The target was an SMI1/KNR4 family protein from Pseudoteredinibacter, or possibly one domain of it, and the binder was a 117-residue nanobody.

Target sequence: MALNEDFEEVLEALQEIAERVPVPLDLPEHDDLVDIEEAILLPIPPIYRDFLLHASDLIIGSLEPATAADPSSHSYLADMAPEAWQRGLSRELLPICPCPEGYYAVNQDDEIVLWHFDGNTEEAAESIWHWARDIWANS

Starting nanobody: QVQLQESGGGLVQPGGSLRLSCAASGSLFVLGTVGWYRQAPGKQREPVAISDILYPDEYAEPVKGRFTISRDNAQNKVYLQMNSLKPEDTAVYYCWLENPATGEESWGQGTQVTVSS

Modelled complex:
Amino acid sequence: MALNEDFEEVLEALQEIAERVPVPLDLPEHDDLVDIEEAILLPIPPIYRDFLLHASDLIIGSLEPATAADPSSHSYLADMAPEAWQRGLSRELLPICPCPEGYYAVNQDDEIVLWHFDGNTEEAAESIWHWARDIWANS
Amino acid sequence: QVQLQESGGGLVQPGGSLRLSCAASGSLFVLGTVGWYRQAPGKQREPVAISDILYPDEYAEPVKGRFTISRDNAQNKVYLQMNSLKPEDTAVYYCWLENPATGEESWGQGTQVTVSS
Repeated sequence: MALNEDFEEVLEALQEIAERVPVPLDLPEHDDLVDIEEAILLPIPPIYRDFLLHASDLIIGSLEPATAADPSSHSYLADMAPEAWQRGLSRELLPICPCPEGYYAVNQDDEIVLWHFDGNTEEAAESIWHWARDIWANS
Repeated sequence: QVQLQESGGGLVQPGGSLRLSCAASGSLFVLGTVGWYRQAPGKQREPVAISDILYPDEYAEPVKGRFTISRDNAQNKVYLQMNSLKPEDTAVYYCWLENPATGEESWGQGTQVTVSS
């Protein structure tokens, strides 16, 4: 599935600022995402699937968003989501990235919220791509 | 480091038009908030028009409907089309970028726009 043109431009710019490492991370394939959906018993929203398929190999700043290619990764989405839910994140929210205060997560309207461990939830971004440009790129 | 170079300034009569151009180095242009500021003699530098790929363009009230910002992402350029120019638009116009990774601002050297009969 092709990205929205504006999101493609964001992706290209993220790729230019990403840290270069000797052994790069892998991007997932579609079957990896199916495995994750089966493990967590929830569909991954299409916009988040696009992020995982195209941007989850990037290392940027201090935030480590979910990945989907390597089940042994500390950031693997099928491990991150149950952990976040056990800590109190609503099952209607799918986490995208831990942070010191809690989790960034995607809601049913594809908006990104910041759920705090103290139980508060606040708006963070209009989409995961807005989050990536405005928050992740600056982390 | 992002480097910015303006062009297109000059002398024009009231009611005339000019098109400013700004060339930017590097892909950070796409991630950044880009735009135009201006500074008239004896006044503080003020924003004129701001463009961001994820948000609507913004304009200062005195220029709404007369100025149009646009960008060519493939060439890393931003433009300011200035129509129906007035003497109060006389200023040095600066291209501006905010670096998304650091919040740092980059400025061009400026181009003079003079609107005089």

The site was largely helical and comprised two stretches of the target, D6 to I17 and E126 to N138. Numbering runs sequentially along each chain and follows no antibody scheme. All structures and outcomes described here were computed, and remain plausible but untested predictions.

## Mutant 1: Y55→E

The sequence containing Y55→E, in CDR2, was predicted to bind more loosely than the starting nanobody. Neither could be placed reliably on the target, so no contact could explain the difference. The starting nanobody remained the parent sequence, the best design so far and the basis for the next replacement.

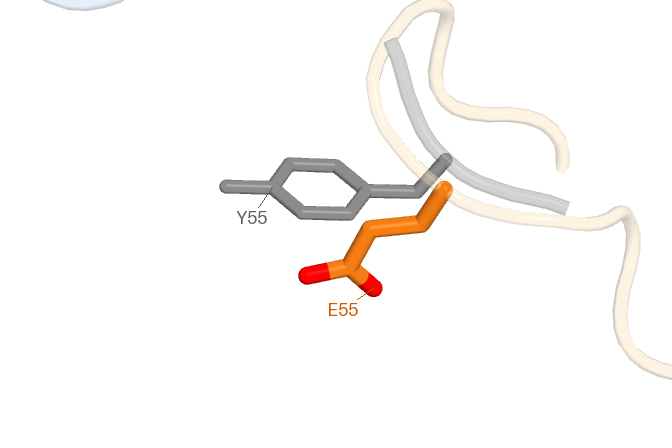
Y55→E, with the old binder overlaid on the new pose, the old side chain gray and the new one orange; target residues, blue in other close-ups, are too distant to appear. In every panel, a dashed line is a polar contact in that particular model; the text follows the consensus of the predictions, so the two can differ.

## Mutant 2: A101→G

The CDR3 replacement A101→G gave a binder predicted to bind far more strongly than the parent sequence. The nanobody now took up a defined position, although G101 only grazed target residues D134 and N138. Removing the methyl group may have relieved crowding, or glycine may have allowed a backbone shape that alanine disfavors. The replacement was carried forward.

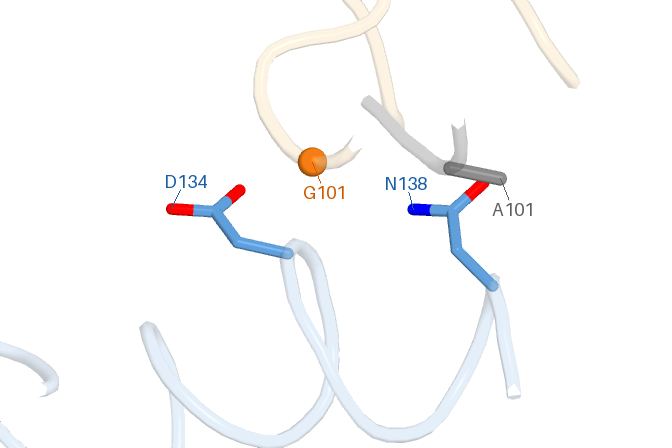
A101→G beside target residues D134 and N138, with the old binder overlaid on the new pose.

## Mutant 3: L28→P

With L28→P in place in CDR1, predicted binding rose. Leucine had made no consistent contact, whereas proline rested against target A13, and nearby binder residue V30 gained contact with target V10. Because its ring restricts the backbone, proline may have held the loop against this nonpolar patch. P28 joined the parent sequence.

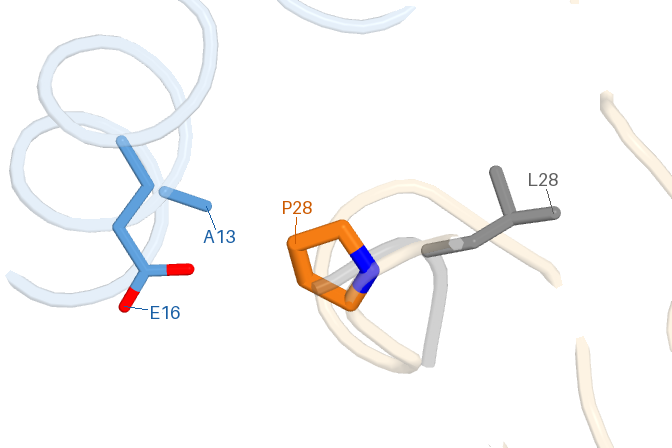
L28→P with target residues A13 and E16.

## Mutant 4: F29→I

The modelled interaction of the F29→I mutant gained strength over the parent sequence. Neither side chain at this CDR1 position touched the target consistently, but binder Y55 acquired a hydrogen bond to target E126. The benefit was presumably indirect, perhaps a shift in how the loops were seated. I29 was retained alongside P28 and G101.

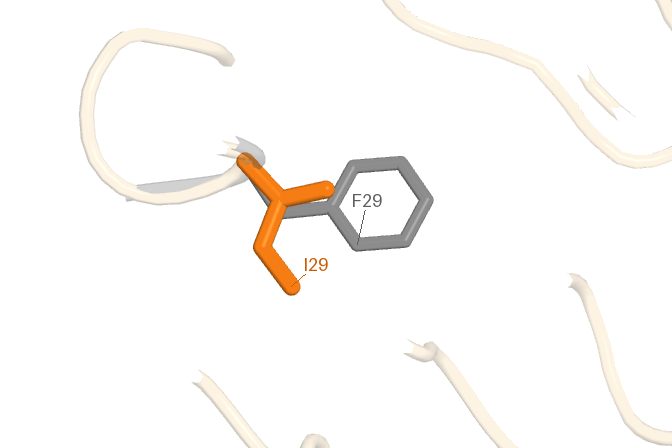
F29→I, with no target residue near enough to be shown.

## Mutant 5: L54→I

For predicted binding, L54→I in CDR2 was highly detrimental. Leucine had lain against target F7, V10, H130 and R133, bridging both stretches of the site, and isoleucine kept all but V10. Binder Y55 also lost its contacts with target E126, hydrogen bonding to D134 instead, and binder T102 parted from target N138. Since the two side chains are isomers, branching closer to the backbone probably spoiled the fit. Leucine was kept.

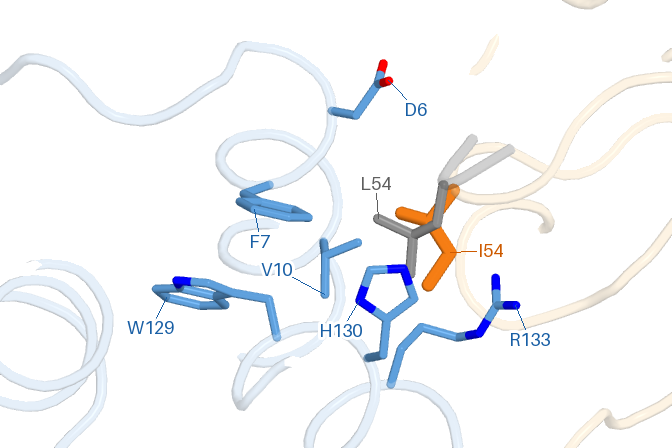
L54→I among target residues D6, F7, V10, W129, H130 and R133.

## Mutant 6: L54→R

In the L54→R mutant, the binder's computed hold on the target was much weaker, and the complex no longer had a reliable arrangement. A long, positively charged side chain was probably ill suited to leucine's place against nonpolar F7 and V10 and beside the target's own R133. The parent sequence was unchanged.

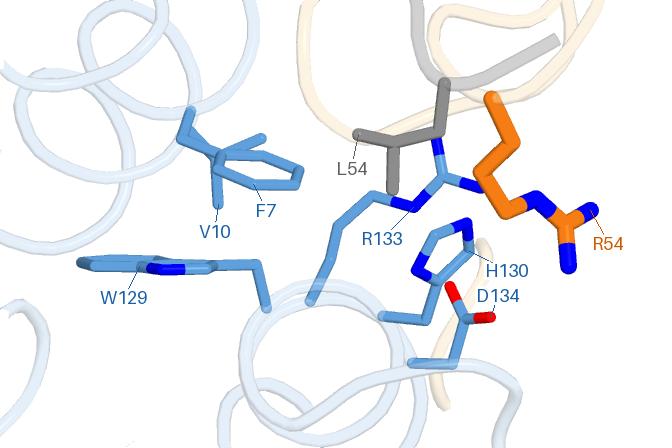
L54→R overlaid on the earlier pose, with target residues F7, V10, W129, H130, R133 and D134.

## Mutant 7: P28→A

The sequence containing P28→A was predicted to bind more loosely. In the parent sequence, this CDR1 proline by now lay against target A13, E16 and I17. Alanine maintained none of these contacts, and binder L31 lost its contact with target R133. Alanine may have offered too little surface or too little restraint on the loop, and it was not adopted.

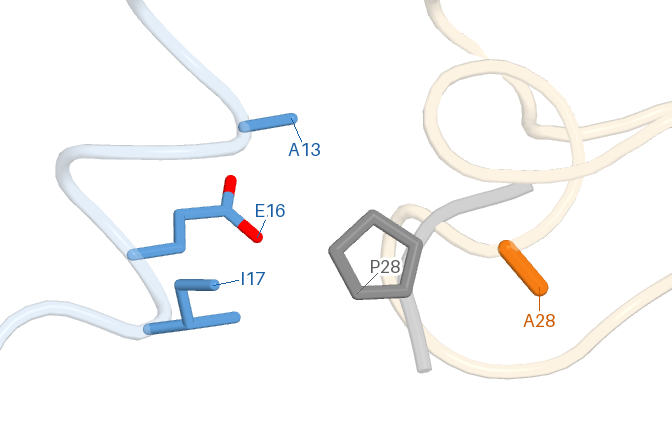
P28→A with target residues A13, E16 and I17.

## Mutant 8: L31→F

The CDR1 replacement L31→F gave a binder expected to bind more weakly than the parent sequence. Phenylalanine preserved leucine's contacts with target A13, I17 and R133 and added L14 and A137, but the hydrogen bond from binder Y55 to target E126 disappeared. The larger ring may have shifted the nanobody, so that local gains came at a greater cost elsewhere. L31 stayed.

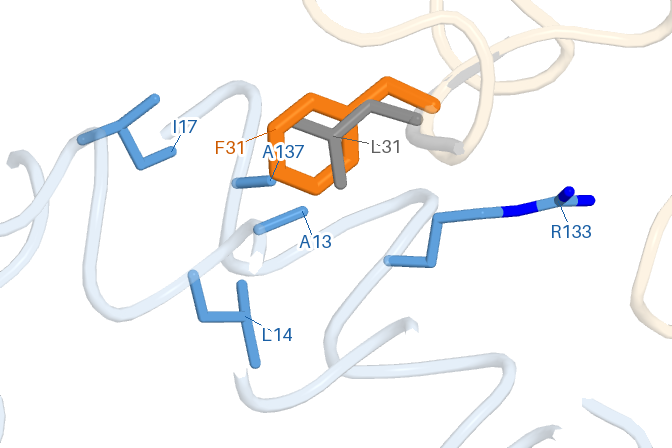
L31→F among target residues A13, L14, I17, R133 and A137.

## Mutant 9: L31→D

With L31→D in place, predicted binding fell sharply, and the nanobody could not be positioned with confidence. Aspartate might in principle have paired with target R133, but burying a charge against A13 and I17 while giving up leucine's nonpolar surface probably cost far more. The mutant was discarded.

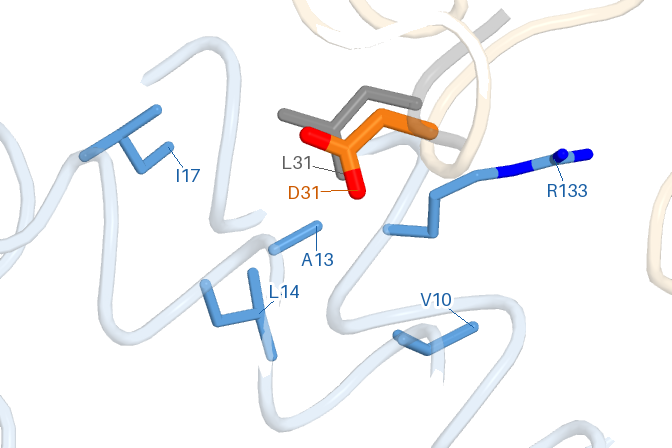
L31→D overlaid on the earlier pose, with target residues V10, A13, L14, I17 and R133.

## Mutant 10: G32→W

The modelled interaction of the G32→W mutant lost a great deal of strength against the parent sequence. This CDR1 glycine had only brushed target R133, and tryptophan found no lasting partner. Binder P28 lost target A13, while binder V30 lost E9 and V10. New contacts in CDR2, from I53 to target V10 and a hydrogen bond from Y55 to target H130, did not compensate. The bulky ring probably displaced CDR1, and glycine was retained.

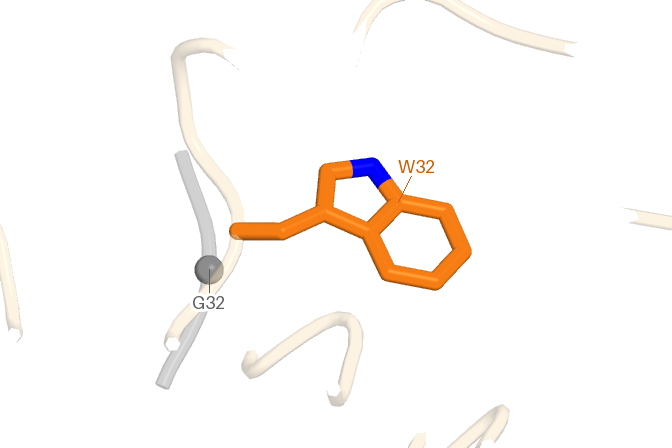
G32→W, with no target residue near enough to be shown.

## Mutant 11: P100→K

As far as predicted binding went, P100→K in CDR3 was roughly neutral. Proline had rested on target R133 and D134, whereas lysine only skimmed them and formed no salt bridge with the aspartate. Close contact here apparently contributed little. The parent sequence kept P100.

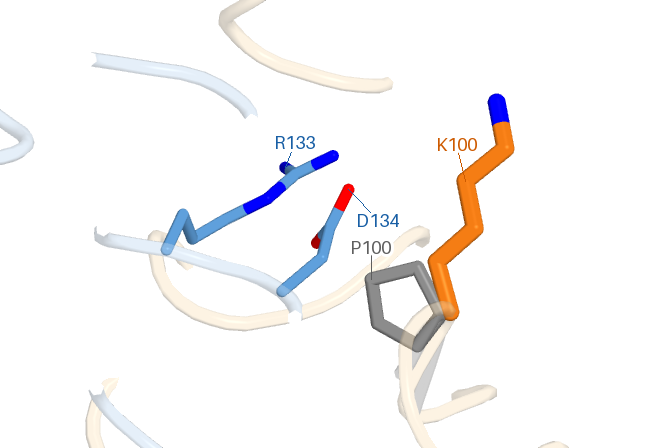
P100→K with target residues R133 and D134.

## Mutant 12: P28→I

In the P28→I mutant, the binder's computed hold was essentially unchanged. Isoleucine kept the contact with target E16 but lost those with A13 and I17. Proline and the β-branched isoleucine both limit backbone freedom and both reached the target helix, which may explain why they served where leucine and alanine did less well. Proline remained.

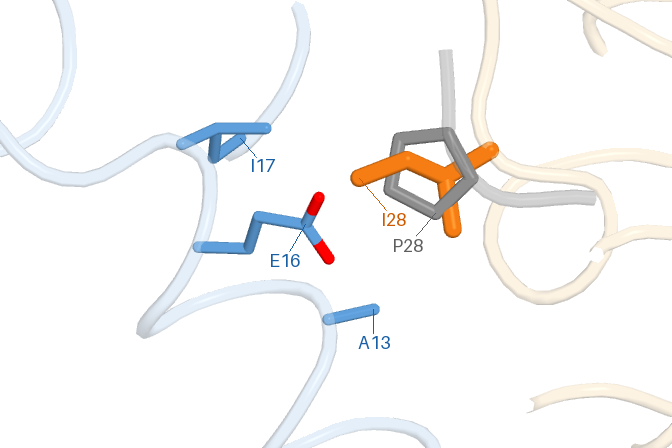
P28→I with target residues A13, E16 and I17.

## Mutant 13: N99→F

The sequence containing N99→F, in CDR3, was predicted to bind more loosely. Asparagine had formed a hydrogen bond with target N138. The phenyl ring could not replace that bond and made no consistent contact of its own, which probably accounted for the loss. N99 was kept.

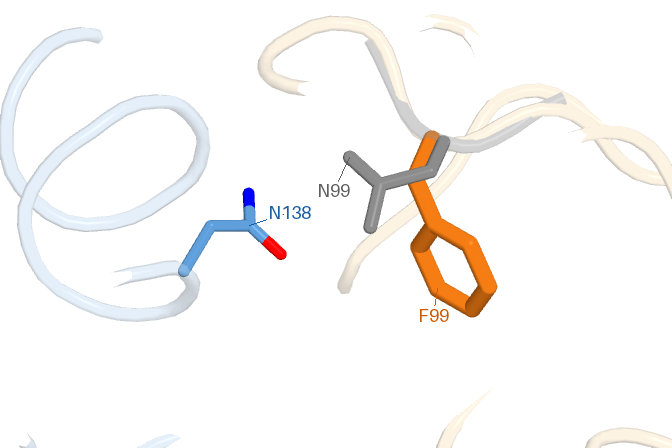
N99→F with target residue N138.

## Mutant 14: P100→L

The replacement P100→L gave a binder expected to bind about as strongly as the parent sequence. Like lysine, leucine made only glancing contact with target R133 and D134, where proline had sat closely. Tolerance of both a charged and a nonpolar side chain suggested an undemanding position. The replacement was not carried forward.

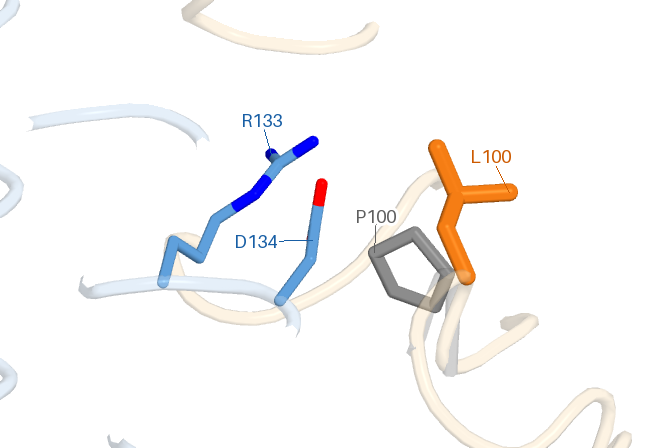
P100→L with target residues R133 and D134.

## Mutant 15: Y55→N

With Y55→N in place, predicted binding fell. The CDR2 tyrosine had hydrogen bonded to target E126 and lain against both E126 and H130, whereas asparagine scarcely reached E126. Polarity alone seemed insufficient without the ring's length and surface, a reading consistent with the earlier glutamate result. Tyrosine was retained.

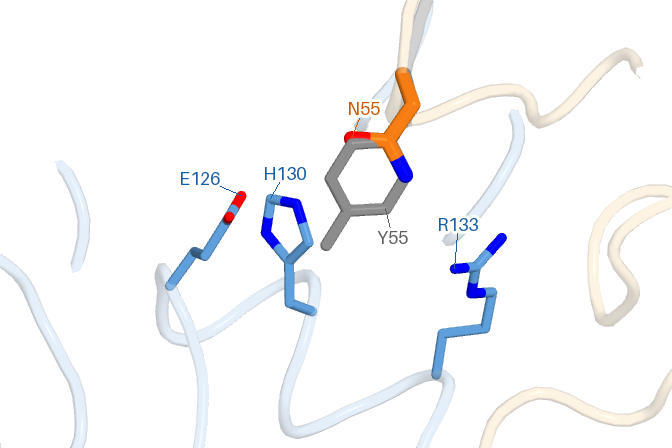
Y55→N with target residues E126, H130 and R133.

## The resulting design

The best design combined L28→P, F29→I and A101→G. It was predicted to bind far better than the starting nanobody, through a confidently modelled interface.

Final sequence: QVQLQESGGGLVQPGGSLRLSCAASGSPIVLGTVGWYRQAPGKQREPVAISDILYPDEYAEPVKGRFTISRDNAQNKVYLQMNSLKPEDTAVYYCWLENPGTGEESWGQGTQVTVSS

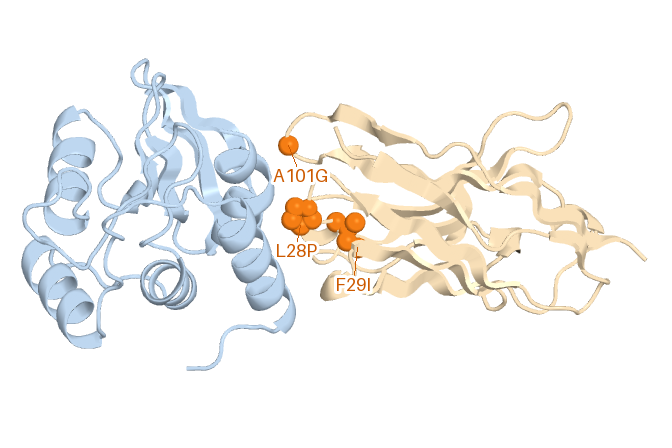
The final complex, with the target pale blue, the binder pale orange and the side chains that differ from the start as orange spheres.

The predictions favored a nonpolar CDR1 along the target helix bearing V10, A13 and I17, with proline or isoleucine at binder position 28, leucine at 31 and glycine at 32. Isoleucine was preferred to phenylalanine at 29. In CDR2 they favored leucine at 54, spanning both stretches of the site, and tyrosine at 55, reaching target E126 and H130. In CDR3 they favored a hydrogen-bonding asparagine at 99 and glycine at 101, while position 100 was permissive.

Binder V30, I53, N73 and T102 also lay against the target, and target R133 formed a salt bridge with binder D52 and a backbone hydrogen bond with V30, but these positions were never varied. The changes to avoid, according to the predictions, were above all aspartate at 31, tryptophan at 32 and arginine or even isoleucine at 54, followed by phenylalanine at 31 or 99, alanine at 28 and smaller polar side chains at 55.